# A nanobody against a zinc finger CHC2-type domain-containing protein

The target was a zinc finger CHC2-type domain-containing protein from Eubacteriales.

Target sequence: MEQLVMEAMLSMHSIARSHDVFQLTREIPLTDVARRYGLELRRAGSRWLTRCPFHQDNNPSLVLFPDGRWRCFGCQAHGDATDLVSRLFNLRPIEAARQICRDFGLPVNNRPLSSETRRKTEEAARQREIEQAFKADLERIRQRLAMLHRCIFRSLRTPEDYKRLSRLVHAQPLLEYVLDELTSRDPARQVEAWRYARRWFPWVV

Starting nanobody, numbered sequentially along the chain: QVQLQESGGGLVQPGGSLRLSCAASGTPYLSPHMGWYRQAPGKERELVASILGRYNIKYAESVEGRFTISRDNVKNTLYLQMNSLKPEDTAMYYCRDNVNDSWGQGTQVTVSS

Co-folded model of the target and the binder:
């Protein structure tokens, strides 16, 4: 698990792109792309609304603008048609652009993927899914440890509380360190914090 | 070609539970827009639940609160957890890839006392 998580986080540094298919995708209206992939659009003036597929959403929070861009005001995800499909299919941008072109019948290199290319694409998709699962687990652990931190702070009201709960009092600096590291933008620090959380607070996480 | 293979159907008593699975093959990715449909004897096929991405989920009113659709993109598998089953849920249940318009063969769910 930890090795796979670390490998997934390191792979986030690698990006490849091609701009020819991206130009072709710009010719397709964003609303047509969104509908093709199942978004139910409701018109609101010059804009379109739908429920966001990328976060828990009881109300339409994803807006499609006339300029071919979209934004979710619930989770702040945004982009163009290629970005929409990239997120929906968990694909690199070039793969998403190729998917749009195939599904709309635009001229693109339609040669079947080699078995090697297909295998690499499948591995990349699984790796991205593992990364998303890891980020969800980080947030879950952060919320539980933050609750523990608040509970410790509220429980220490008298000198007898400090004596009775001395193990938790002495754990506060470690807990604060782990909480800070879980919010780091450095993937390596996040993985280390995740490991520390599971090692030092297994009864919480 | 995308190929869909359902499993998990069977005979169950009212109030029981079943979990349907739909394994996708012939594609590197489970489609972002998947659904479960059902057809009872003498009735038209109807939507039971659909999922777009991980979080945009729609349920038929008759199953909301009792059924849960979910996906596992690592295993390329769609699930339908069916709780508090009623005789009215008796039907052939079909998995559909709504992007590629592909259907599974169906799995029978029978709820009877």
């Amino acid at each position: 698990m930890e090795q796979l998580v670390m490998e997934a986080m390191l792979s986030m540094h690698s990006i490849a792109r091609s701009h020819d298919v991206f130009q072709l995708t710009r010719e397709i209206p964003l609303t047509d792309v969104a509908r093709r992939y199942g978004l139910e659009l409701r018109r609101a003036g010059s804009r379109w609304l739908t429920r966001c597929p990328f976060h828990q959403d009881n109300n339409p929070s994803l807006v499609l603008f006339p300029d071919g861009r979209w934004r979710c005001f619930g989770c702040q995800a945004h982009g163009d048609a290629t970005d929409l499909v990239s997120r929906l299919f968990n694909l690199r941008p070039i793969e998403a652009a190729r998917q749009i072109c195939r599904d709309f019948g635009l001229p693109v290199n339609n040669r079947p993927l080699s078995s090697e290319t297909r295998r690499k694409t499948e591995e990349a998709a699984r790796q991205r899914e593992i990364e998303q699962a890891f980020k969800a687990d980080l947030e879950r652990i952060r919320q539980r440890l933050a609750m523990l931190h608040r509970c410790i702070f509220r429980s220490l009201r008298t000198p007898e509380d400090y004596k009775r709960l001395s193990r938790l009092v002495h754990a506060q600096p470690l807990l604060e360190y782990v909480l800070d590291e879980l919010t780091s933008r450095d993937p390596a620090r996040q993985v280390e914090a995740w490991r520390y959380a599971r090692r030092w607070f297994p009864w919480v996480v | 070609q995308v190929q869909l293979q359902e499993s998990g159907g069977g005979l169950v008593q009212p109030g029981g539970s079943l979990r349907l699975s739909c394994a996708a093959s012939g594609t590197p990715y489970l489609s972002p827009h998947m659904g479960w449909y059902r057809q009872a004897p003498g009735k038209e096929r109807e939507l039971v639940a659909s999922i777009l991405g991980r979080y945009n989920i729609k349920y038929a009113e008759s199953v909301e609160g009792r059924f849960t659709i979910s996906r596992d993109n690592v295993k390329n598998t769609l699930y339908l957890q069916m709780n508090s089953l009623k005789p009215e849920d008796t039907a052939m249940y079909y998995c559909r890839d709504n992007v590629n318009d592909s259907w599974g063969q169906g799995t029978q769910v029978t709820v009877s006392s």

Every structure and binding effect described here was computed, not measured.

## Tyrosine 55 to phenylalanine

Once tyrosine 55 in CDR2 was changed to phenylalanine, the binder was predicted to bind about as before. Tyr55 had rested against the target's loop residues Phe54, His55 and Gln56, and phenylalanine kept the same neighbours. This suggested that the ring mattered more than its hydroxyl. The starting design remained the baseline, the design on which each new edit was made.

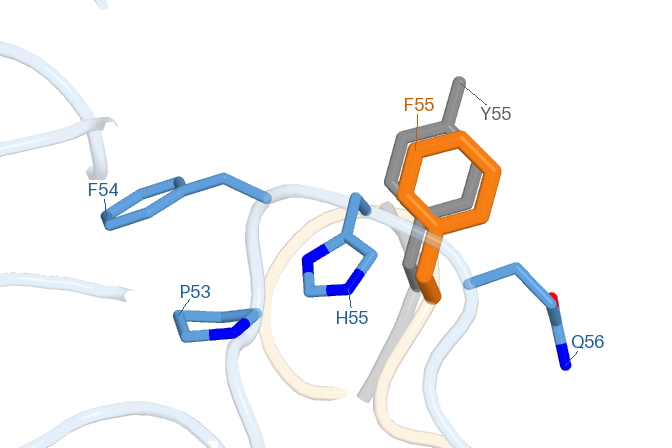
Tyrosine 55 to phenylalanine, with the old side chain in gray, the new one in orange and target residues Pro53, Phe54, His55 and Gln56 in blue. These views use one predicted model apiece and draw its polar contacts as dashes; some don't hold up in repeat predictions, and the text doesn't count them.

## Asparagine 56 to aspartate

In terms of predicted binding, asparagine 56 to aspartate in CDR2 was a step backward from the baseline. Asn56 had hydrogen-bonded to the backbone of target Arg51 and lain against that residue and Pro53. The variant could not be placed reliably on the target and was dropped. Aspartate has nearly the same shape but lacks the amide's hydrogen-bond donor, which may have been the important loss.

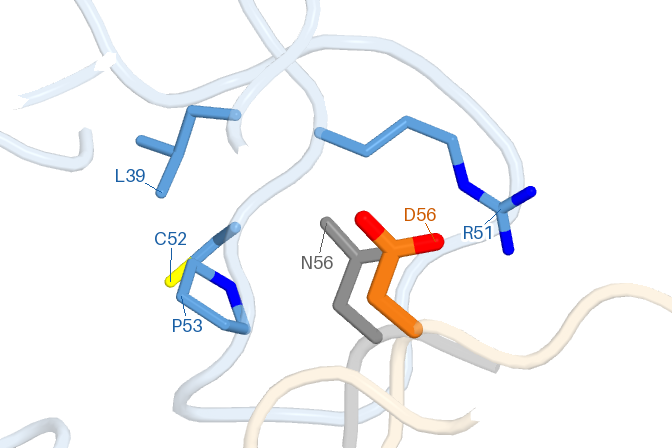
Asparagine 56 to aspartate, with target Leu39, Arg51, Cys52 and Pro53.

## Valine 99 to phenylalanine

For the valine 99 to phenylalanine variant, binding was expected to deteriorate. In CDR3, Val99 had touched Tyr37 in a target helix while its backbone hydrogen-bonded to the adjacent Arg36. With phenylalanine, the binder's position became uncertain. The ring was perhaps too bulky for this close approach, and valine stayed.

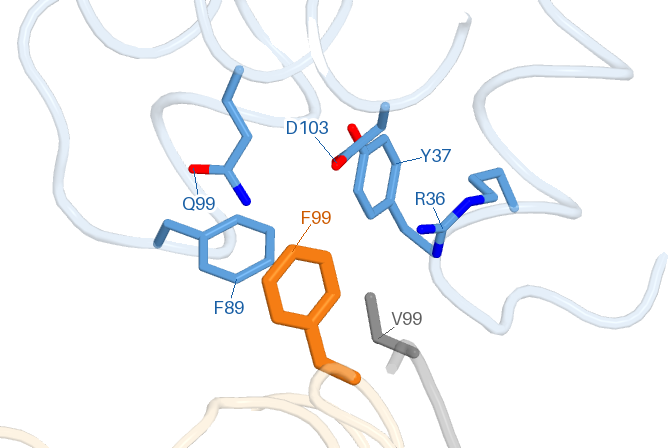
Valine 99 to phenylalanine, with target Arg36, Tyr37, Phe89, Gln99 and Asp103.

## Asparagine 56 to glycine

With asparagine 56 changed to glycine, the binder's modelled hold on the target loosened. No dependable complex emerged, and the edit was discarded. Glycine removed the side chain that had engaged target Arg51 and Pro53, and it may also have made CDR2 more flexible. Like the aspartate result, this pointed to a role for the amide.

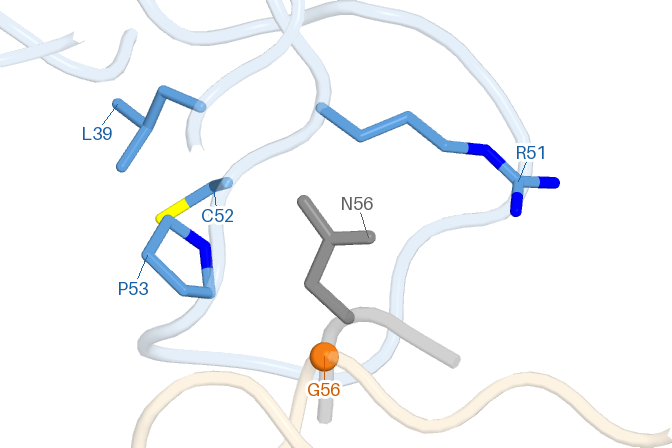
Asparagine 56 to glycine, with target Leu39, Arg51, Cys52 and Pro53.

## Tyrosine 29 to aspartate

This variant carried tyrosine 29 to aspartate in CDR1; predicted affinity decreased relative to the baseline. Tyr29 had leaned on target Leu91, whereas the variant had no well-defined binding arrangement. A short, charged side chain was probably a poor substitute beside a nonpolar residue. The baseline was unchanged.

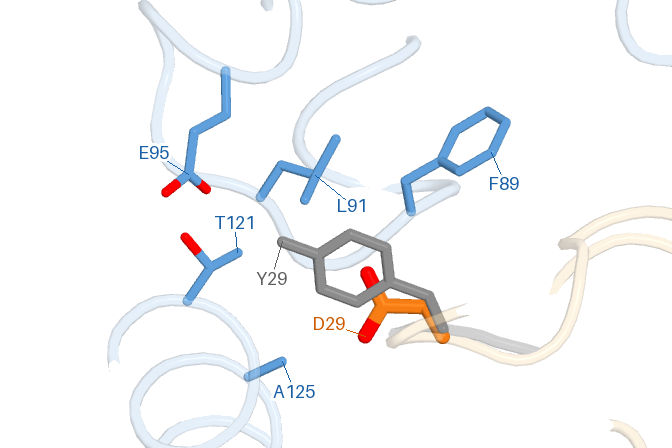
Tyrosine 29 to aspartate, laid onto the earlier design's pose, with target Phe89, Leu91, Glu95, Thr121 and Ala125.

## Tyrosine 29 to isoleucine

Once tyrosine 29 was changed to isoleucine, the binder was predicted to bind more tightly. Ile29 left target Leu91 and settled against Glu122 and Ala125 on a target helix. The binder's neighbouring Pro28 gained contact with Glu123 and Arg126 of the target, including a hydrogen bond from its backbone to Arg126. The smaller, branched side chain seemed to let CDR1 sit more closely along the helix. This variant became the baseline.

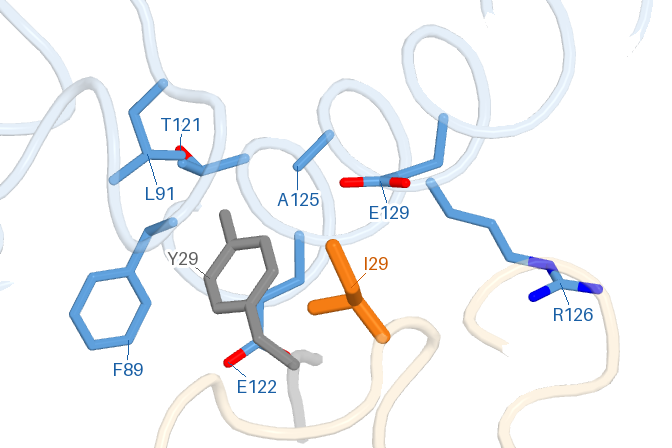
Tyrosine 29 to isoleucine, with target residues including Leu91, Glu122, Ala125 and Arg126.

## Proline 28 to aspartate

In terms of computed binding, proline 28 to aspartate was a large step backward. Pro28 had lain along target Glu122, Glu123 and Arg126, and without it the binder could not be positioned with confidence. Repulsion from the glutamates was a plausible cause, as was the loss of proline's restraint on the CDR1 backbone. Proline was retained.

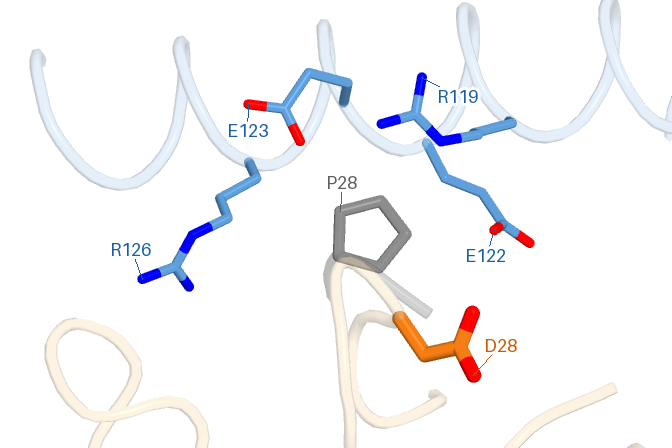
Proline 28 to aspartate, laid onto the earlier design's pose, with target Arg119, Glu122, Glu123 and Arg126.

## Isoleucine 57 to arginine

For the isoleucine 57 to arginine variant, predicted binding deteriorated sharply. Ile57 in CDR2 had engaged target Arg51 only through a backbone hydrogen bond, which arginine could in principle also make, yet the variant gave no trustworthy complex. The contacts did not explain this. Disturbed loop structure or added positive charge near Arg51 may have contributed, and isoleucine stayed.

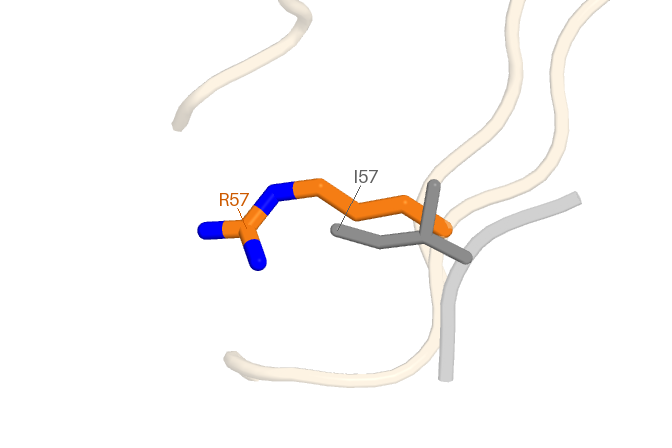
Isoleucine 57 to arginine, with no target residue close enough to be drawn.

## Isoleucine 29 to threonine

With isoleucine 29 changed to threonine, the binder's predicted hold loosened greatly. Ile29 had fitted against target Glu122 and Ala125, but the variant's placement was unresolved. Threonine keeps the branching while being shorter and more polar, so it may have given up that fit without reaching a hydrogen-bond partner. The edit was set aside.

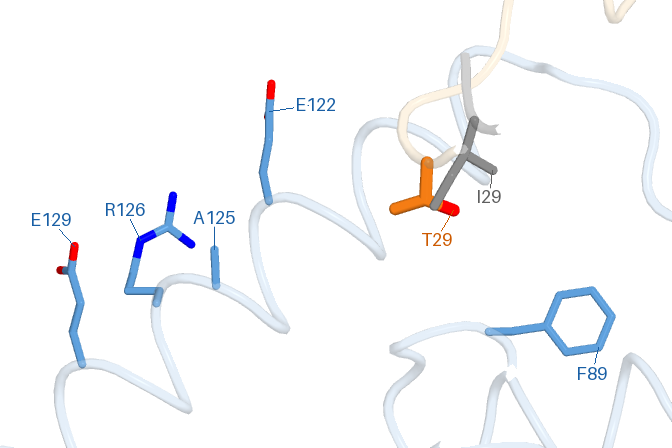
Isoleucine 29 to threonine, with target Phe89, Glu122, Ala125, Arg126 and Glu129.

## Tyrosine 55 to lysine

This variant carried tyrosine 55 to lysine; computed affinity fell far below that of the baseline. There, Tyr55 had covered the target loop from Pro53 to Gln56, while the lysine variant found no convincing position. Because phenylalanine had been tolerated, the likely need was a flat aromatic surface, which a flexible, charged chain could not supply. Tyrosine was kept.

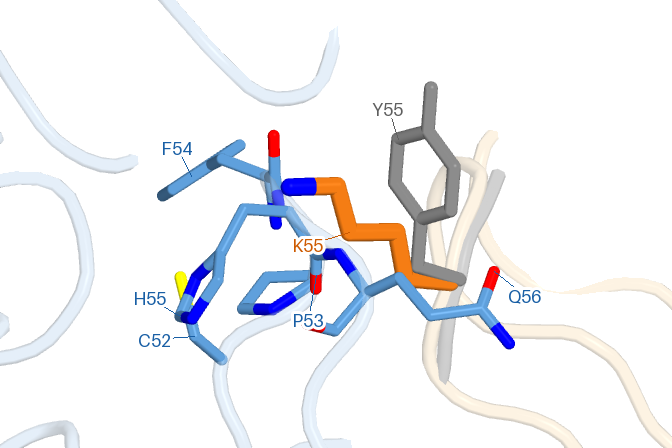
Tyrosine 55 to lysine, laid onto the earlier design's pose, with target Cys52 through Gln56.

## Serine 50 to aspartate

Once serine 50 in CDR2 was changed to aspartate, the binder was expected to bind more tightly. Ser50 had made no consistent contact with the target, whereas Asp50 formed a salt bridge with target Arg51. That arginine also gained packing from the binder's Leu52 and a hydrogen bond from the backbone of its Asn56. Meanwhile, binder His33 formed a hydrogen bond to the backbone of target Gly38.

In exchange, Leu52 lost contact with Gly38, and binder Pro28 no longer packed against target Glu123 and Arg126. Pairing the arginine's charge apparently outweighed these losses. Asp50 joined Ile29 in the baseline.

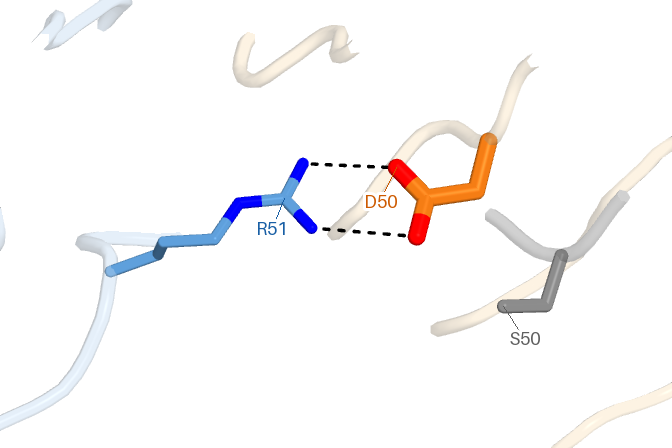
Serine 50 to aspartate, with target Arg51.

## Proline 32 to aspartate

In terms of predicted binding, proline 32 to aspartate was a major setback from the baseline. Pro32 in CDR1 had sat against Leu88 and Phe89, a hydrophobic patch on a target helix. The variant yielded no reliable bound structure and was dropped. Burying a carboxylate there would probably have cost its hydration without offering an opposite charge in return.

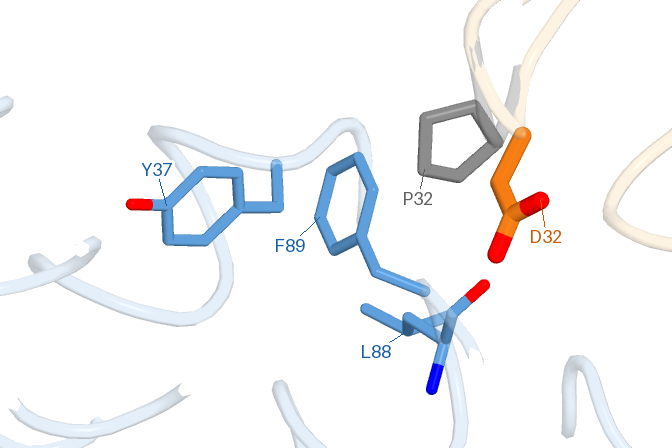
Proline 32 to aspartate, laid onto the earlier design's pose, with target Tyr37, Leu88 and Phe89.

## Proline 32 to methionine

For the proline 32 to methionine variant, modelled binding deteriorated severely. Although methionine was chemically compatible with proline's partners, target Leu88 and Phe89, the complex again became uncertain. Hydrophobicity alone therefore seemed insufficient. Both replacements suggested a need for proline's compact ring or the backbone shape it imposed, and Pro32 stayed.

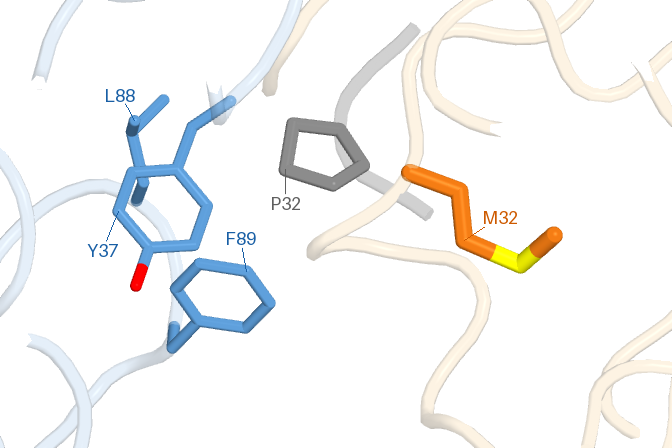
Proline 32 to methionine, laid onto the earlier design's pose, with target Tyr37, Leu88 and Phe89.

## Isoleucine 29 to glutamine

With isoleucine 29 changed to glutamine, the binder's predicted hold tightened. In this baseline Ile29 had touched only target Ala125. Gln29 instead lay against target Phe89 and hydrogen-bonded to its backbone, although binder Pro28 lost its backbone hydrogen bond to target Arg126.

Position 29 could thus accept a polar residue. Glutamine plausibly had the reach to satisfy its amide where the shorter aspartate and threonine found no partner, though those had been tried before Asp50 was present. Gln29 replaced Ile29 in the baseline.

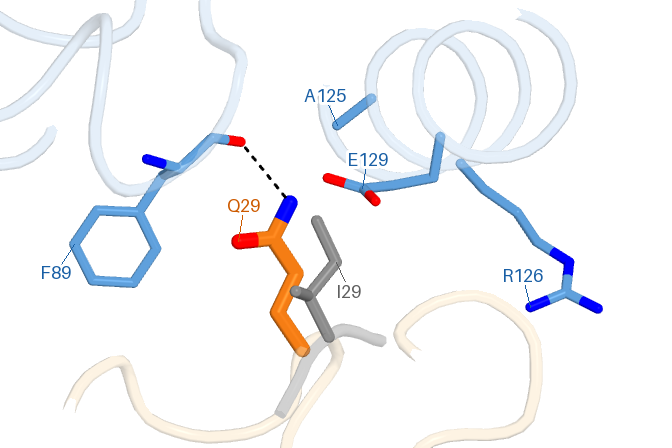
Isoleucine 29 to glutamine, with target Phe89, Ala125, Arg126 and Glu129.

## Asparagine 56 to aspartate, alongside Gln29 and Asp50

This variant repeated asparagine 56 to aspartate on the updated baseline; predicted affinity decreased greatly. Asn56 had by then been hydrogen-bonding to target Arg51, Asp57 and the backbone of Cys52. The variant could not be seated with any certainty and was not kept. Aspartate presumably removed a needed donor while bringing negative charge close to target Asp57.

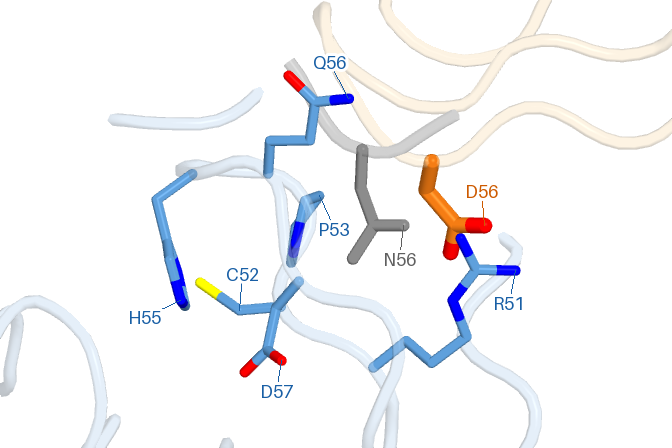
Asparagine 56 to aspartate, with target Arg51, Cys52, Pro53, His55, Gln56 and Asp57.

## The resulting design

The best design combined tyrosine 29 to glutamine with serine 50 to aspartate. It was predicted to bind far better than the starting nanobody, and its interface was modelled with confidence.

Final sequence: QVQLQESGGGLVQPGGSLRLSCAASGTPQLSPHMGWYRQAPGKERELVADILGRYNIKYAESVEGRFTISRDNVKNTLYLQMNSLKPEDTAMYYCRDNVNDSWGQGTQVTVSS

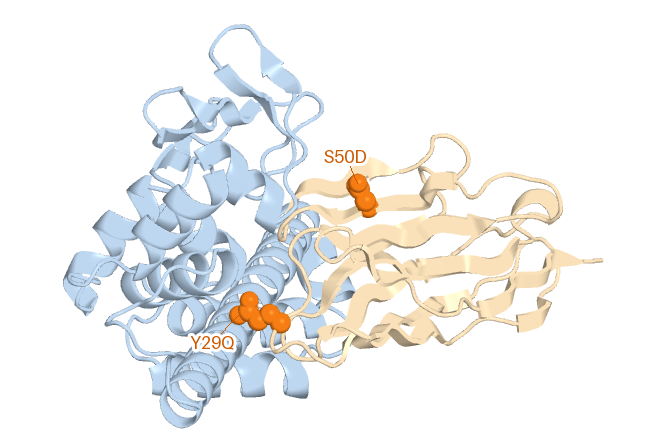
The whole final complex, with the target in pale blue, the binder in pale orange and the changed side chains, Gln29 and Asp50, as orange spheres.

## What the predictions favored

In CDR2, the predictions favored a close match to the target loop from Arg51 to Asp57. This meant aspartate at binder position 50 to pair with Arg51, an aromatic ring at 55 against target Phe54 and His55, and asparagine's neutral amide at 56. Acidic charge had to be placed precisely, since it improved predicted binding at 50 and weakened it at 56.

In CDR1, they favored proline at 28 beside target Glu122 and at 32 against target Leu88 and Phe89. Position 29 did well with isoleucine against the helix bearing Ala125, and better with glutamine reaching the backbone of Phe89. In CDR3, compact valine at 99 suited target Tyr37. The binder's Arg54, Asn73 and Val74 also engaged the target helix around Glu129, but no edit tested their importance.

The changes to avoid were aspartate at binder positions 28, 29, 32 and 56, threonine at 29, methionine at 32, lysine at 55, glycine at 56, arginine at 57 and phenylalanine at 99. Overall, the predictions favored preserving the prolines and the aromatic contact, and adding polar groups only where they could reach a complementary partner.